The target is a bacterial S23 ribosomal protein, or possibly one domain of it: MLYKKILVWGKSHQLTLEVYKLTKLFPKEELFGIVSQIRRASSSVPANIVEGNSRGTVKEYKQFLIQARGSLTETVYFLELSKDLGYIETNDFERLYNLATEVGKMLNSLII

The starting binder is a nanobody (VHH): EVQLVESGGGLVQPGGSLTLSCAASGSTSNIKHTAWYRQAPGKKRELVAGIISSGRIWYMDSVKGRFTISRDNAKNSVYLQMNSLRAEDTAVYYCAAISVRSREDRKYYWGQGTLVTVSS

Modelled complex:
């Protein structure tokens, strides 16, 4: 349990860092559109995991993990949009999509 | 070229509903993203809801559960059903579309906007 909590945070943090790196190259007209939304959504995943880990009840813990899962879903939306708009290459999309899927599986395991 | 025409704005009481429509015409085959933005007085234009070509949908947090975006590909139209309207939803709502022919050829199209006023 503790190892999985650390691992899911680490993977979600890695996803966030990759998102920040890739979005540096996005067109400036997206600064307050896709860039702001995907950076907020991706960084909310590890933030909610940390908040859930600091709570004193199983109910609160799982509620924050459910919020993290919602933020992960938003991240995937903007990743797919970014690929379809040509802002990121298919190889980068697939790598980040696979990372997001891994995080999602770990979150689902911890929520159940 | 793509032309976008919004309709359906107006004055509504808090708790009320409106349906915004956005009809697209012209060279619509390369549209990858259609979205609703809004701009309240003195504020930056913000993304409210979007739908990508695959059908995946996104909403900003403050409208989740109240707004529904939908698409009718046969009519080249996108809709925003707005329920449980609040004063903070008052804004000019813009339909936007992004057409992509290649990684280096993206064009943004905007409608002229439709005003939504939520006031008692």
């Amino acid at each position: 349990m503790l190892y999985k909590k650390i691992l899911v945070w680490g993977k979600s943090h890695q996803l966030t860092l990759e998102v920040y790196k890739l979005t540096k190259l996005f067109p400036k007209e997206e600064l307050f559109g896709i860039v702001s939304q995907i950076r907020r959504a991706s960084s909310s995943v590890p933030a909610n995991i940390v908040e859930g880990n600091s709570r004193g009840t199983v109910k609160e813990y799982k509620q924050f993990l459910i919020q993290a899962r919602g933020s992960l879903t938003e991240t995937v939306y903007f990743l797919e949009l970014s690929k379809d708009l040509g802002y990121i290459e298919t190889n980068d999309f697939e790598r980040l999509y696979n990372l997001a899927t891994e995080v999602g599986k770990m979150l689902n395991s911890l929520i159940i | 070229e793509v032309q976008l025409v919004e309709s359906g704005g107006g004055l509504v009481q808090p708790g009320g509903s409106l349906t915004l429509s956005c009809a697209a015409s012209g060279s619509t085959s390369n549209i990858k993203h259609t979205a609703w933005y809004r701009q309240a007085p003195g504020k930056k234009r913000e993304l409210v809801a979007g739908i990508i070509s695959s059908g995946r949908i996104w909403y900003m947090d403050s409208v989740k559960g109240r707004f529904t975006i939908s698409r009718d590909n046969a009519k080249n139209s996108v809709y925003l059903q707005m329920n449980s309207l609040r004063a903070e939803d008052t804004a000019v709502y813009y339909c936007a579309a992004i057409s992509v022919r290649s990684r280096e050829d993206r064009k943004y199209y905007w409608g002229q906007g439709t005003l939504v006023t939520v006031s008692s």

The site is mostly helical. Target Tyr77, Phe78, Leu81 and Leu85 form a hydrophobic patch bordered by acidic residues, including Glu30, Glu74, Glu80 and Glu89. The nanobody's CDR1 and CDR2 loops gather around target Tyr77, while CDR3 lies by target Leu85.

All structures and binding changes described here are computational predictions rather than experimental observations. Residues are numbered sequentially along each chain, not by an antibody scheme, and every mutation is in the binder.

## Variant 1: p.Tyr108His

In CDR3, Tyr108 hydrogen-bonds to target Glu30 and Tyr87. With histidine in its place, predicted binding is essentially unchanged, and the starting design is kept. His108 makes no lasting contact; elsewhere, binder Arg56 gains target Val76 and binder Leu47 loses target Phe78. The tyrosine's hydrogen bonds appear dispensable in this setting.

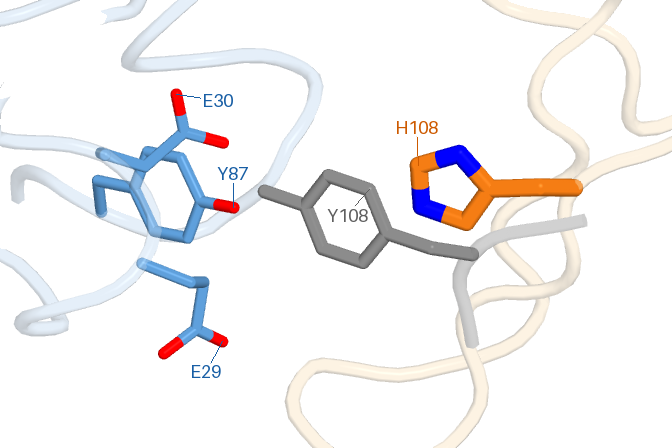
p.Tyr108His near target Glu29, Glu30 and Tyr87, with the old side chain gray, the new one orange and target residues blue. Each close-up shows one of several predicted models, with close polar atoms joined by dashes; the description keeps to bonds found in a majority of the models.

## Variant 2: p.Gly50Leu + p.Arg103His

Gly50 in CDR2 makes a backbone hydrogen bond to target Tyr77, and Arg103 in CDR3 forms a salt bridge with target Glu89. The variant ranks far lower and is dropped. It cannot be placed reliably on the target. Leucine may crowd the interface, or the mostly neutral histidine may give up the salt bridge.

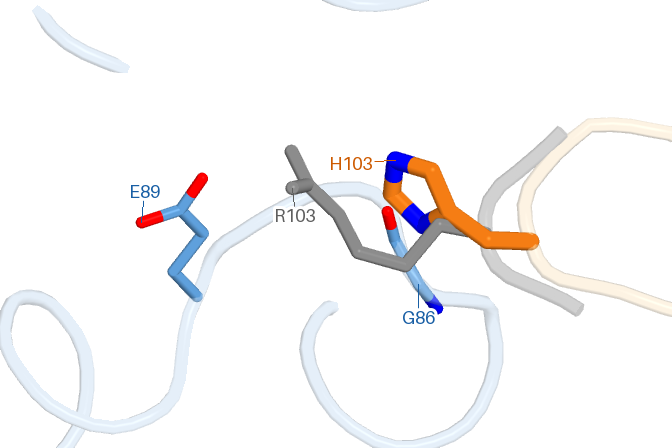
p.Arg103His beside target Gly86 and Glu89.

## Variant 3: p.Ile52Met + p.Arg56Phe

Both positions are in CDR2. Ile52 rests against target Tyr77, Glu80 and Leu81, while Arg56 lies along Tyr77 and pairs with Glu80. Predicted binding is greatly reduced, so the starting design stays. No dependable complex emerges. Phenylalanine cannot form a salt bridge, which is a plausible cause, though this pair alone cannot assign blame.

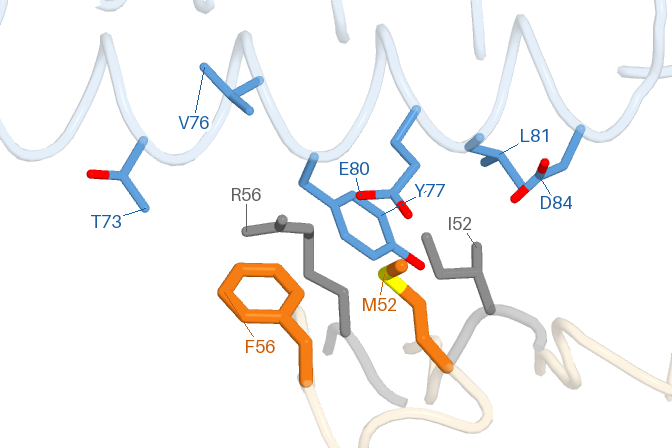
p.Ile52Met + p.Arg56Phe around target Tyr77, Glu80 and Leu81.

## Variant 4: p.His33Trp

His33 in CDR1 hydrogen-bonds to target Tyr77 and touches Leu81. The tryptophan variant is predicted to bind more tightly and becomes the best design so far. Trp33 keeps both contacts, although binder Tyr108 loses its hydrogen bond to target Tyr87. The larger ring probably covers more of the hydrophobic patch while still offering a hydrogen-bond donor.

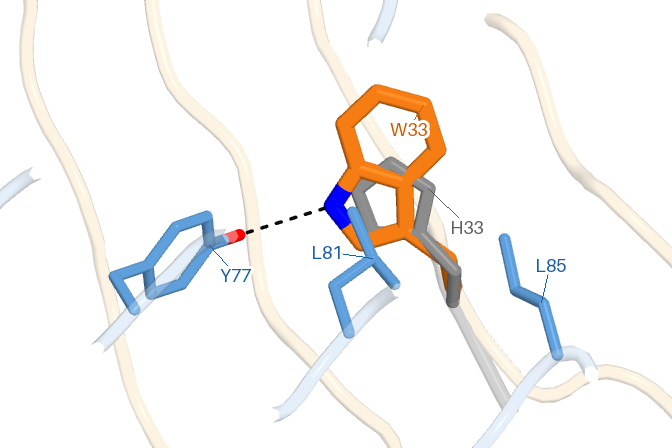
p.His33Trp with target Tyr77, Leu81 and Leu85.

## Variant 5: p.Ile52Met + p.Ile57Arg

In CDR2, Ile52 contacts target Tyr77, Glu80 and Leu81, whereas Ile57 only grazes Tyr77. Predicted binding is improved, and both mutations are carried forward with Trp33.

The new residues have the same partners as the old. Binder Arg56 gains a backbone hydrogen bond to target Tyr77, binder Tyr108 regains its bond to target Tyr87, and binder Ser54 loses one to target Glu80. Flexible methionine may let the loop settle, and arginine may suit the acidic surroundings, but their shares are unknown. Since methionine is acceptable here, suspicion in variant 3 shifts toward p.Arg56Phe.

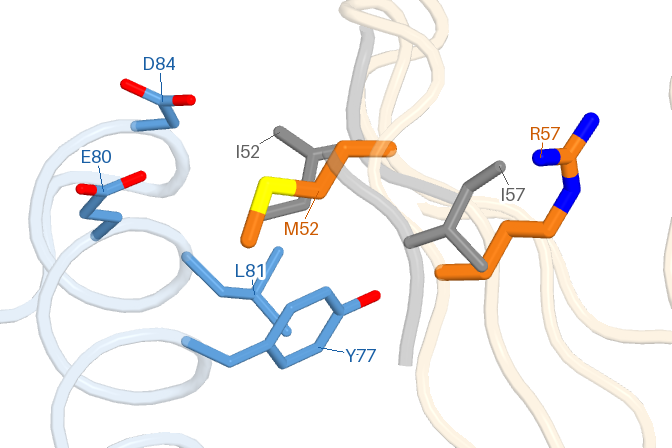
p.Ile52Met + p.Ile57Arg near target Tyr77, Glu80, Leu81 and Asp84.

## Variant 6: p.Ile98Leu + p.Arg106Lys

These CDR3 residues both touch target Leu85. Arg106 also contacts target Tyr87 and hydrogen-bonds to the backbone of Leu85 and Gly86. The variant is far inferior by the score and is discarded. Its position on the target is uncertain. Both swaps are conservative, but lysine may fail to bridge backbone carbonyls as arginine's broad guanidinium group can, and leucine's different branching may fit poorly.

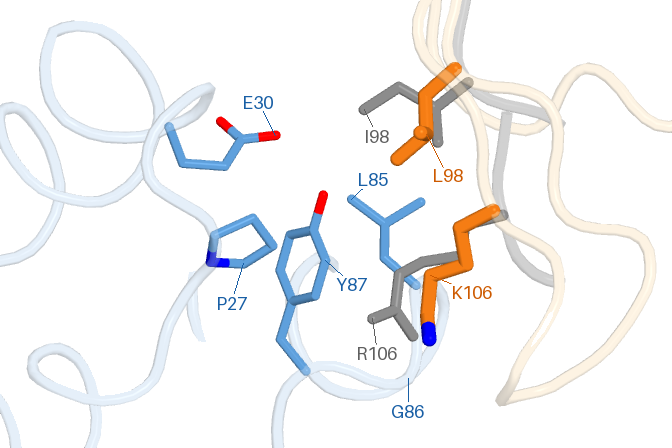
p.Ile98Leu + p.Arg106Lys by target Leu85, Gly86 and Tyr87.

## Variant 7: p.Arg57Tyr

Arg57 in CDR2 has only glancing contact with target Tyr77. The variant ranks about the same, so arginine stays. Tyr57 is equally peripheral, and binder framework Tyr37 picks up a contact with target Gly33. A positive charge therefore seems unnecessary at binder position 57.

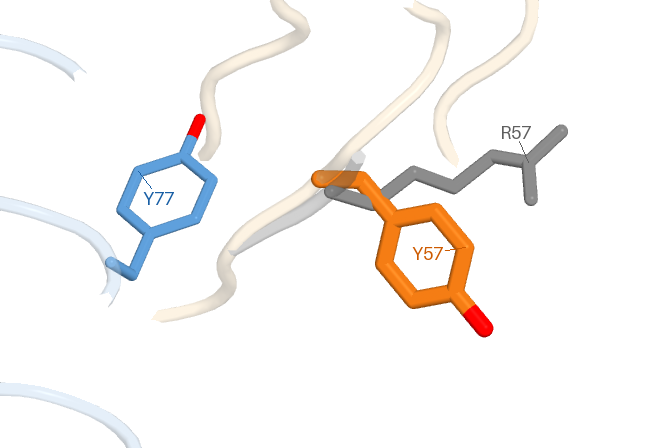
p.Arg57Tyr next to target Tyr77.

## Variant 8: p.Met52Glu + p.Trp58Tyr

Within CDR2, Met52 meets target Tyr77, Glu80 and Leu81. Trp58 spans target Gln37, Glu74, Tyr77 and Phe78 and hydrogen-bonds to Glu74. The pair is predicted to weaken binding greatly and is not kept. The model finds no convincing arrangement. Glutamate could be repelled by target Glu80, and tyrosine may be too small to cover tryptophan's footprint.

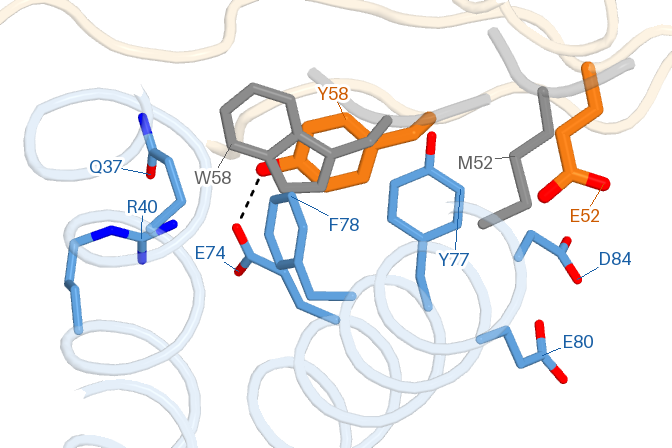
p.Met52Glu + p.Trp58Tyr among target Gln37, Glu74, Tyr77, Phe78 and Glu80.

## Variant 9: p.Trp33His

This mutation restores the original CDR1 residue. In the best design so far, Trp33 touches target Ile34 and Leu81 and hydrogen-bonds to Tyr77. The reversion ranks far lower, and tryptophan stays. His33 retains the Tyr77 and Leu81 contacts but misses Ile34, and binder Arg56 loses its backbone bond to target Tyr77. Ring size and hydrophobic surface apparently matter beyond the hydrogen bond itself.

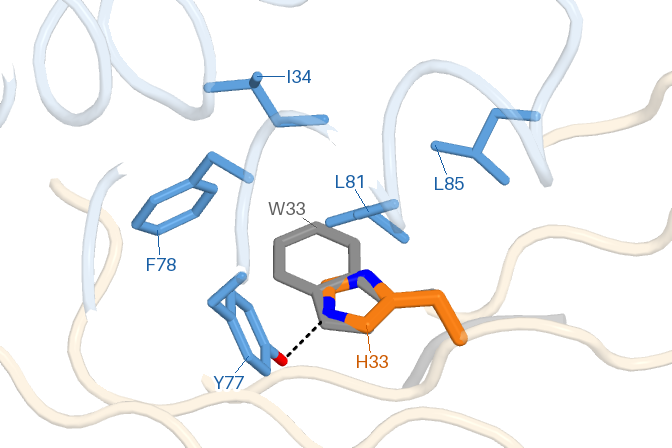
p.Trp33His with target Ile34, Tyr77 and Leu81.

## Variant 10: p.Arg57Gln + p.Val100Leu

Arg57 in CDR2 brushes target Tyr77, and Val100 in CDR3 leans on target Leu85. Predicted binding is about unchanged, and neither mutation is adopted. Both replacements keep those contacts, while binder Lys32 gains one with target Leu85. This edge of the interface seems to accept a larger aliphatic residue without rewarding it.

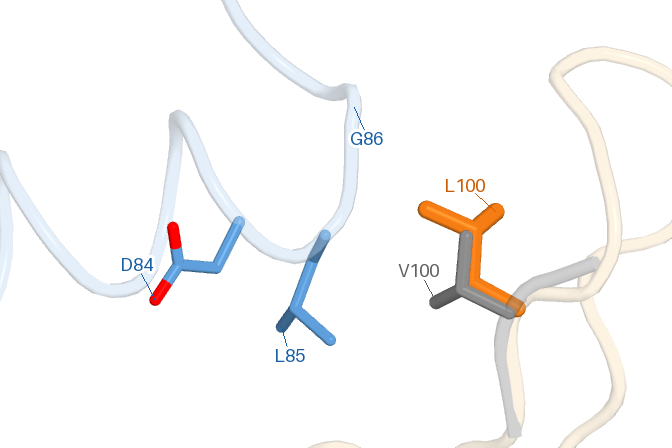
p.Val100Leu beside target Asp84, Leu85 and Gly86.

## Variant 11: p.Ile51Gln + p.Tyr59Glu

In CDR2, Ile51 scarcely reaches target Tyr77, and Tyr59 has no persistent target contact. The variant is predicted to bind far more weakly and is set aside. Neither new residue engages the target steadily, and binder Arg56 loses its backbone bond to target Tyr77. Direct contacts explain little here. The mutations may disturb the loop's support, or the added negative charge may be unwelcome near an acidic site.

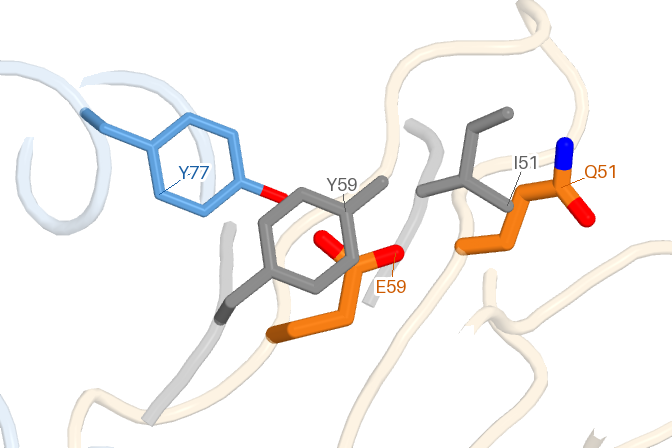
p.Ile51Gln + p.Tyr59Glu shown with target Tyr77.

## Variant 12: p.Trp33Asp + p.Met52Ile

Trp33 in CDR1 contacts target Ile34, Tyr77 and Leu81, and Met52 in CDR2 contacts target Tyr77, Glu80 and Leu81. Predicted binding is sharply reduced, and the best design so far stands. No trustworthy binding geometry results. Isoleucine was compatible with the earlier complexes, so the small, charged aspartate is the likelier cause.

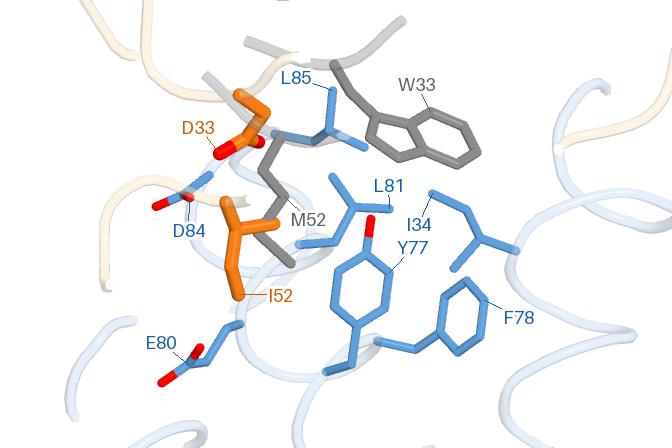
p.Trp33Asp + p.Met52Ile around target Ile34, Tyr77, Glu80 and Leu81.

## Variant 13: p.Arg56Asp + p.Tyr108Trp

Arg56 in CDR2 holds target Tyr77 and forms a salt bridge with Glu80. Tyr108 in CDR3 touches target Glu29 and Glu30 and hydrogen-bonds to Glu30 and Tyr87. This variant ranks far lower and is rejected. Its placement is unresolved. Aspartate would turn attraction to target Glu80 into repulsion, although tryptophan's bulk could also contribute.

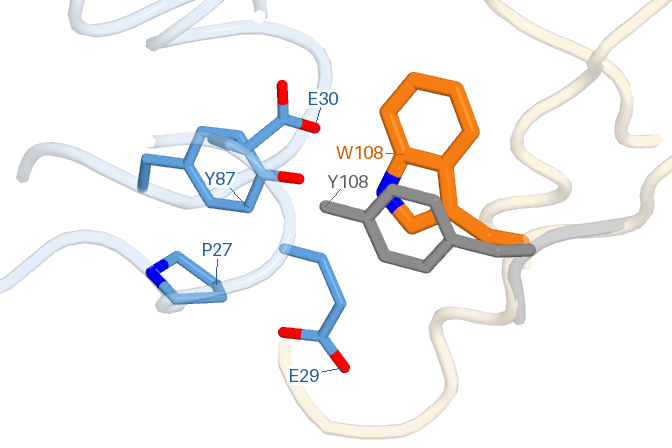
p.Tyr108Trp laid onto the earlier design's pose, near target Glu29, Glu30 and Tyr87.

## Variant 14: p.Trp33Asp

Here the only residue replaced is CDR1 Trp33, the partner of target Ile34, Tyr77 and Leu81. The mutation is predicted to weaken binding severely and is not retained. Again the complex cannot be modelled with confidence. Aspartate alone is thus enough to produce a loss like that of variant 12, probably because it removes the large ring and brings a charge to a hydrophobic surface.

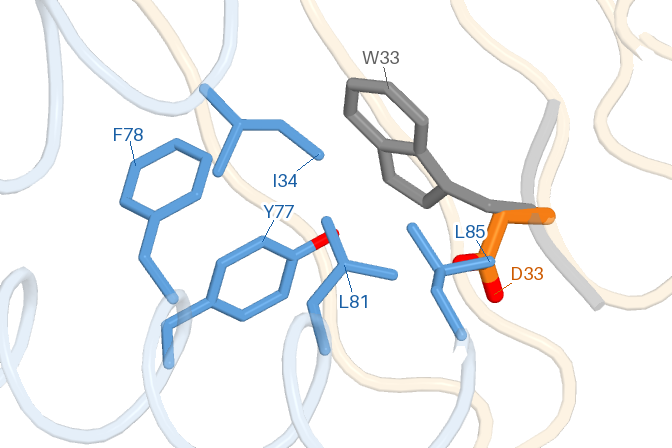
p.Trp33Asp laid onto the earlier design's pose, with target Ile34, Tyr77 and Leu81.

## Variant 15: p.Ile98Val + p.Tyr108His

In CDR3, Ile98 sits against target Leu85, while Tyr108 engages target Glu29, Glu30 and Tyr87. The variant is superior by the score and becomes the best design so far, adding both mutations to Trp33, Met52 and Arg57.

Val98 still reaches target Leu85. His108 touches target Glu29 and hydrogen-bonds to Glu30 but no longer to Tyr87, and binder Tyr37 gains contact with target Gly33. The smaller side chains may let CDR3 seat more comfortably. Because p.Tyr108His was neutral in variant 1, the gain could reflect valine, the combination or the changed background.

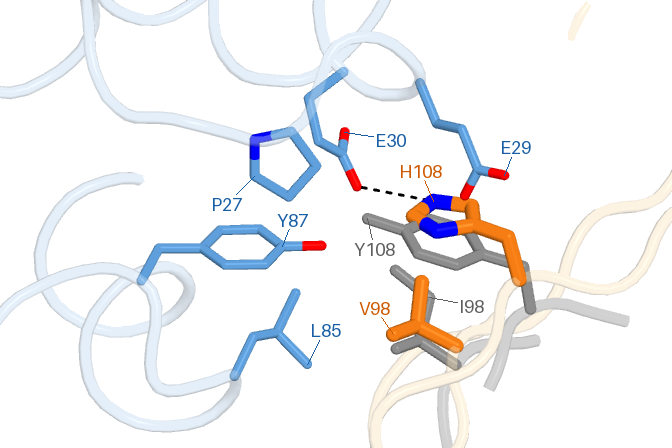
p.Ile98Val + p.Tyr108His by target Glu29, Glu30, Leu85 and Tyr87.

## Variant 16: p.Met52Val

Met52 in CDR2 lies across target Tyr77, Glu80 and Leu81. With valine, predicted binding is reduced, so methionine stays. Val52 only skims Tyr77 and Leu81 and loses Glu80, suggesting that it is too short to fill this space.

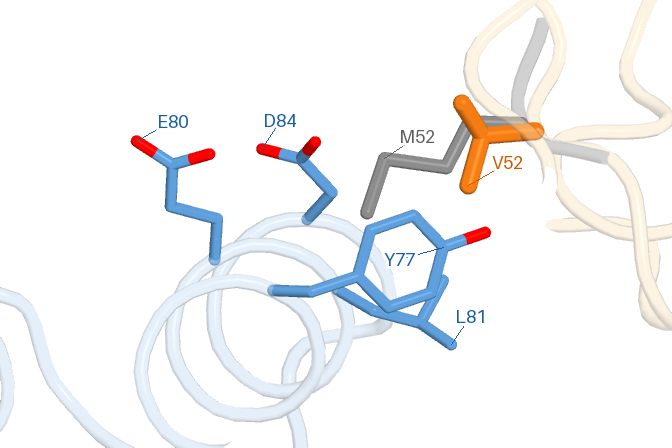
p.Met52Val facing target Tyr77, Glu80, Leu81 and Asp84.

## Variant 17: p.Ser99Arg

Ser99 in CDR3 has no stable contact with the target. Predicted binding is effectively unchanged by arginine, and serine is kept. Arg99 finds no steady partner either, so extra positive charge seems to offer little at this position, even with an acidic site nearby.

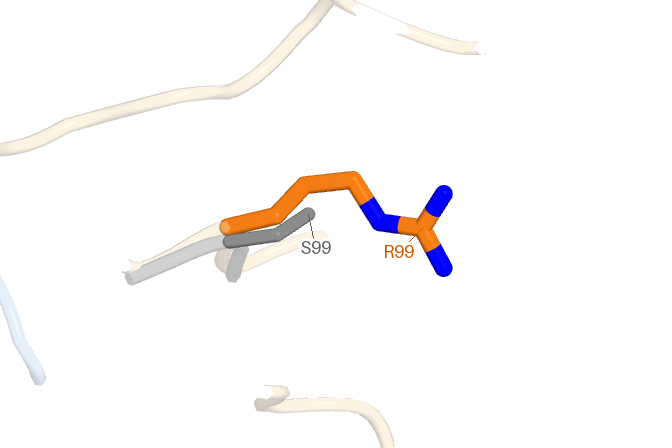
p.Ser99Arg, with no target residue close enough to be drawn.

## The resulting design

The overall best is variant 15, carrying p.His33Trp + p.Ile52Met + p.Ile57Arg + p.Ile98Val + p.Tyr108His. It ranks far higher than the starting design, and its interface is predicted with confidence.

Its sequence is: EVQLVESGGGLVQPGGSLTLSCAASGSTSNIKWTAWYRQAPGKKRELVAGIMSSGRRWYMDSVKGRFTISRDNAKNSVYLQMNSLRAEDTAVYYCAAVSVRSREDRKHYWGQGTLVTVSS

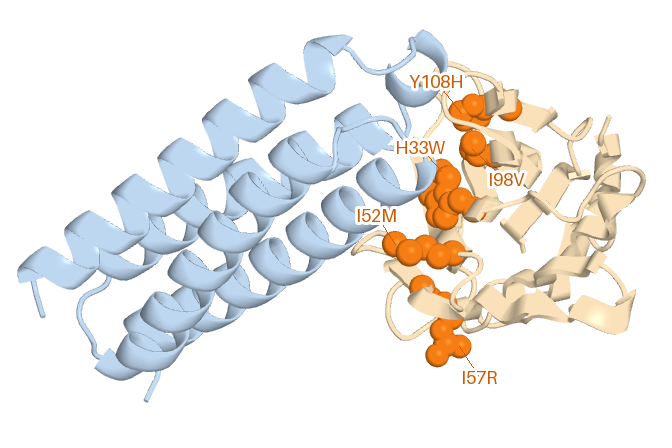
The whole final complex, with the target pale blue, the binder pale orange and side chains that differ from the start as orange spheres.

## What this target wants from a binder

The predictions favor broad hydrophobic cover around target Tyr77 and Leu81. The clearest preferences are tryptophan at binder position 33, combining a large ring with a hydrogen bond, and a long nonpolar side chain at 52, where methionine outranks valine. Binder Trp58 extends this cover to target Phe78.

Around that core, the favored design pairs binder Arg56 with target Glu80 and binder Arg106 with the target backbone at Leu85 and Gly86. These arginines, like Trp58, were changed only alongside other residues, so their individual importance is inferred. Modest aliphatic residues at binder positions 98 and 100 suit target Leu85, and histidine or tyrosine at 108 can hydrogen-bond to target Glu30. Binder positions 57 and 99 tolerate the replacements tried.

The predictions disfavor histidine or aspartate at binder position 33 and a short side chain at 52. Every variant that introduces an acidic residue ranks far lower, although only p.Trp33Asp does so in isolation. Paired mutations also argue for caution about enlarging binder Gly50, replacing Arg103, or disturbing Ile51 and Tyr59, which may support CDR2 while making little contact themselves.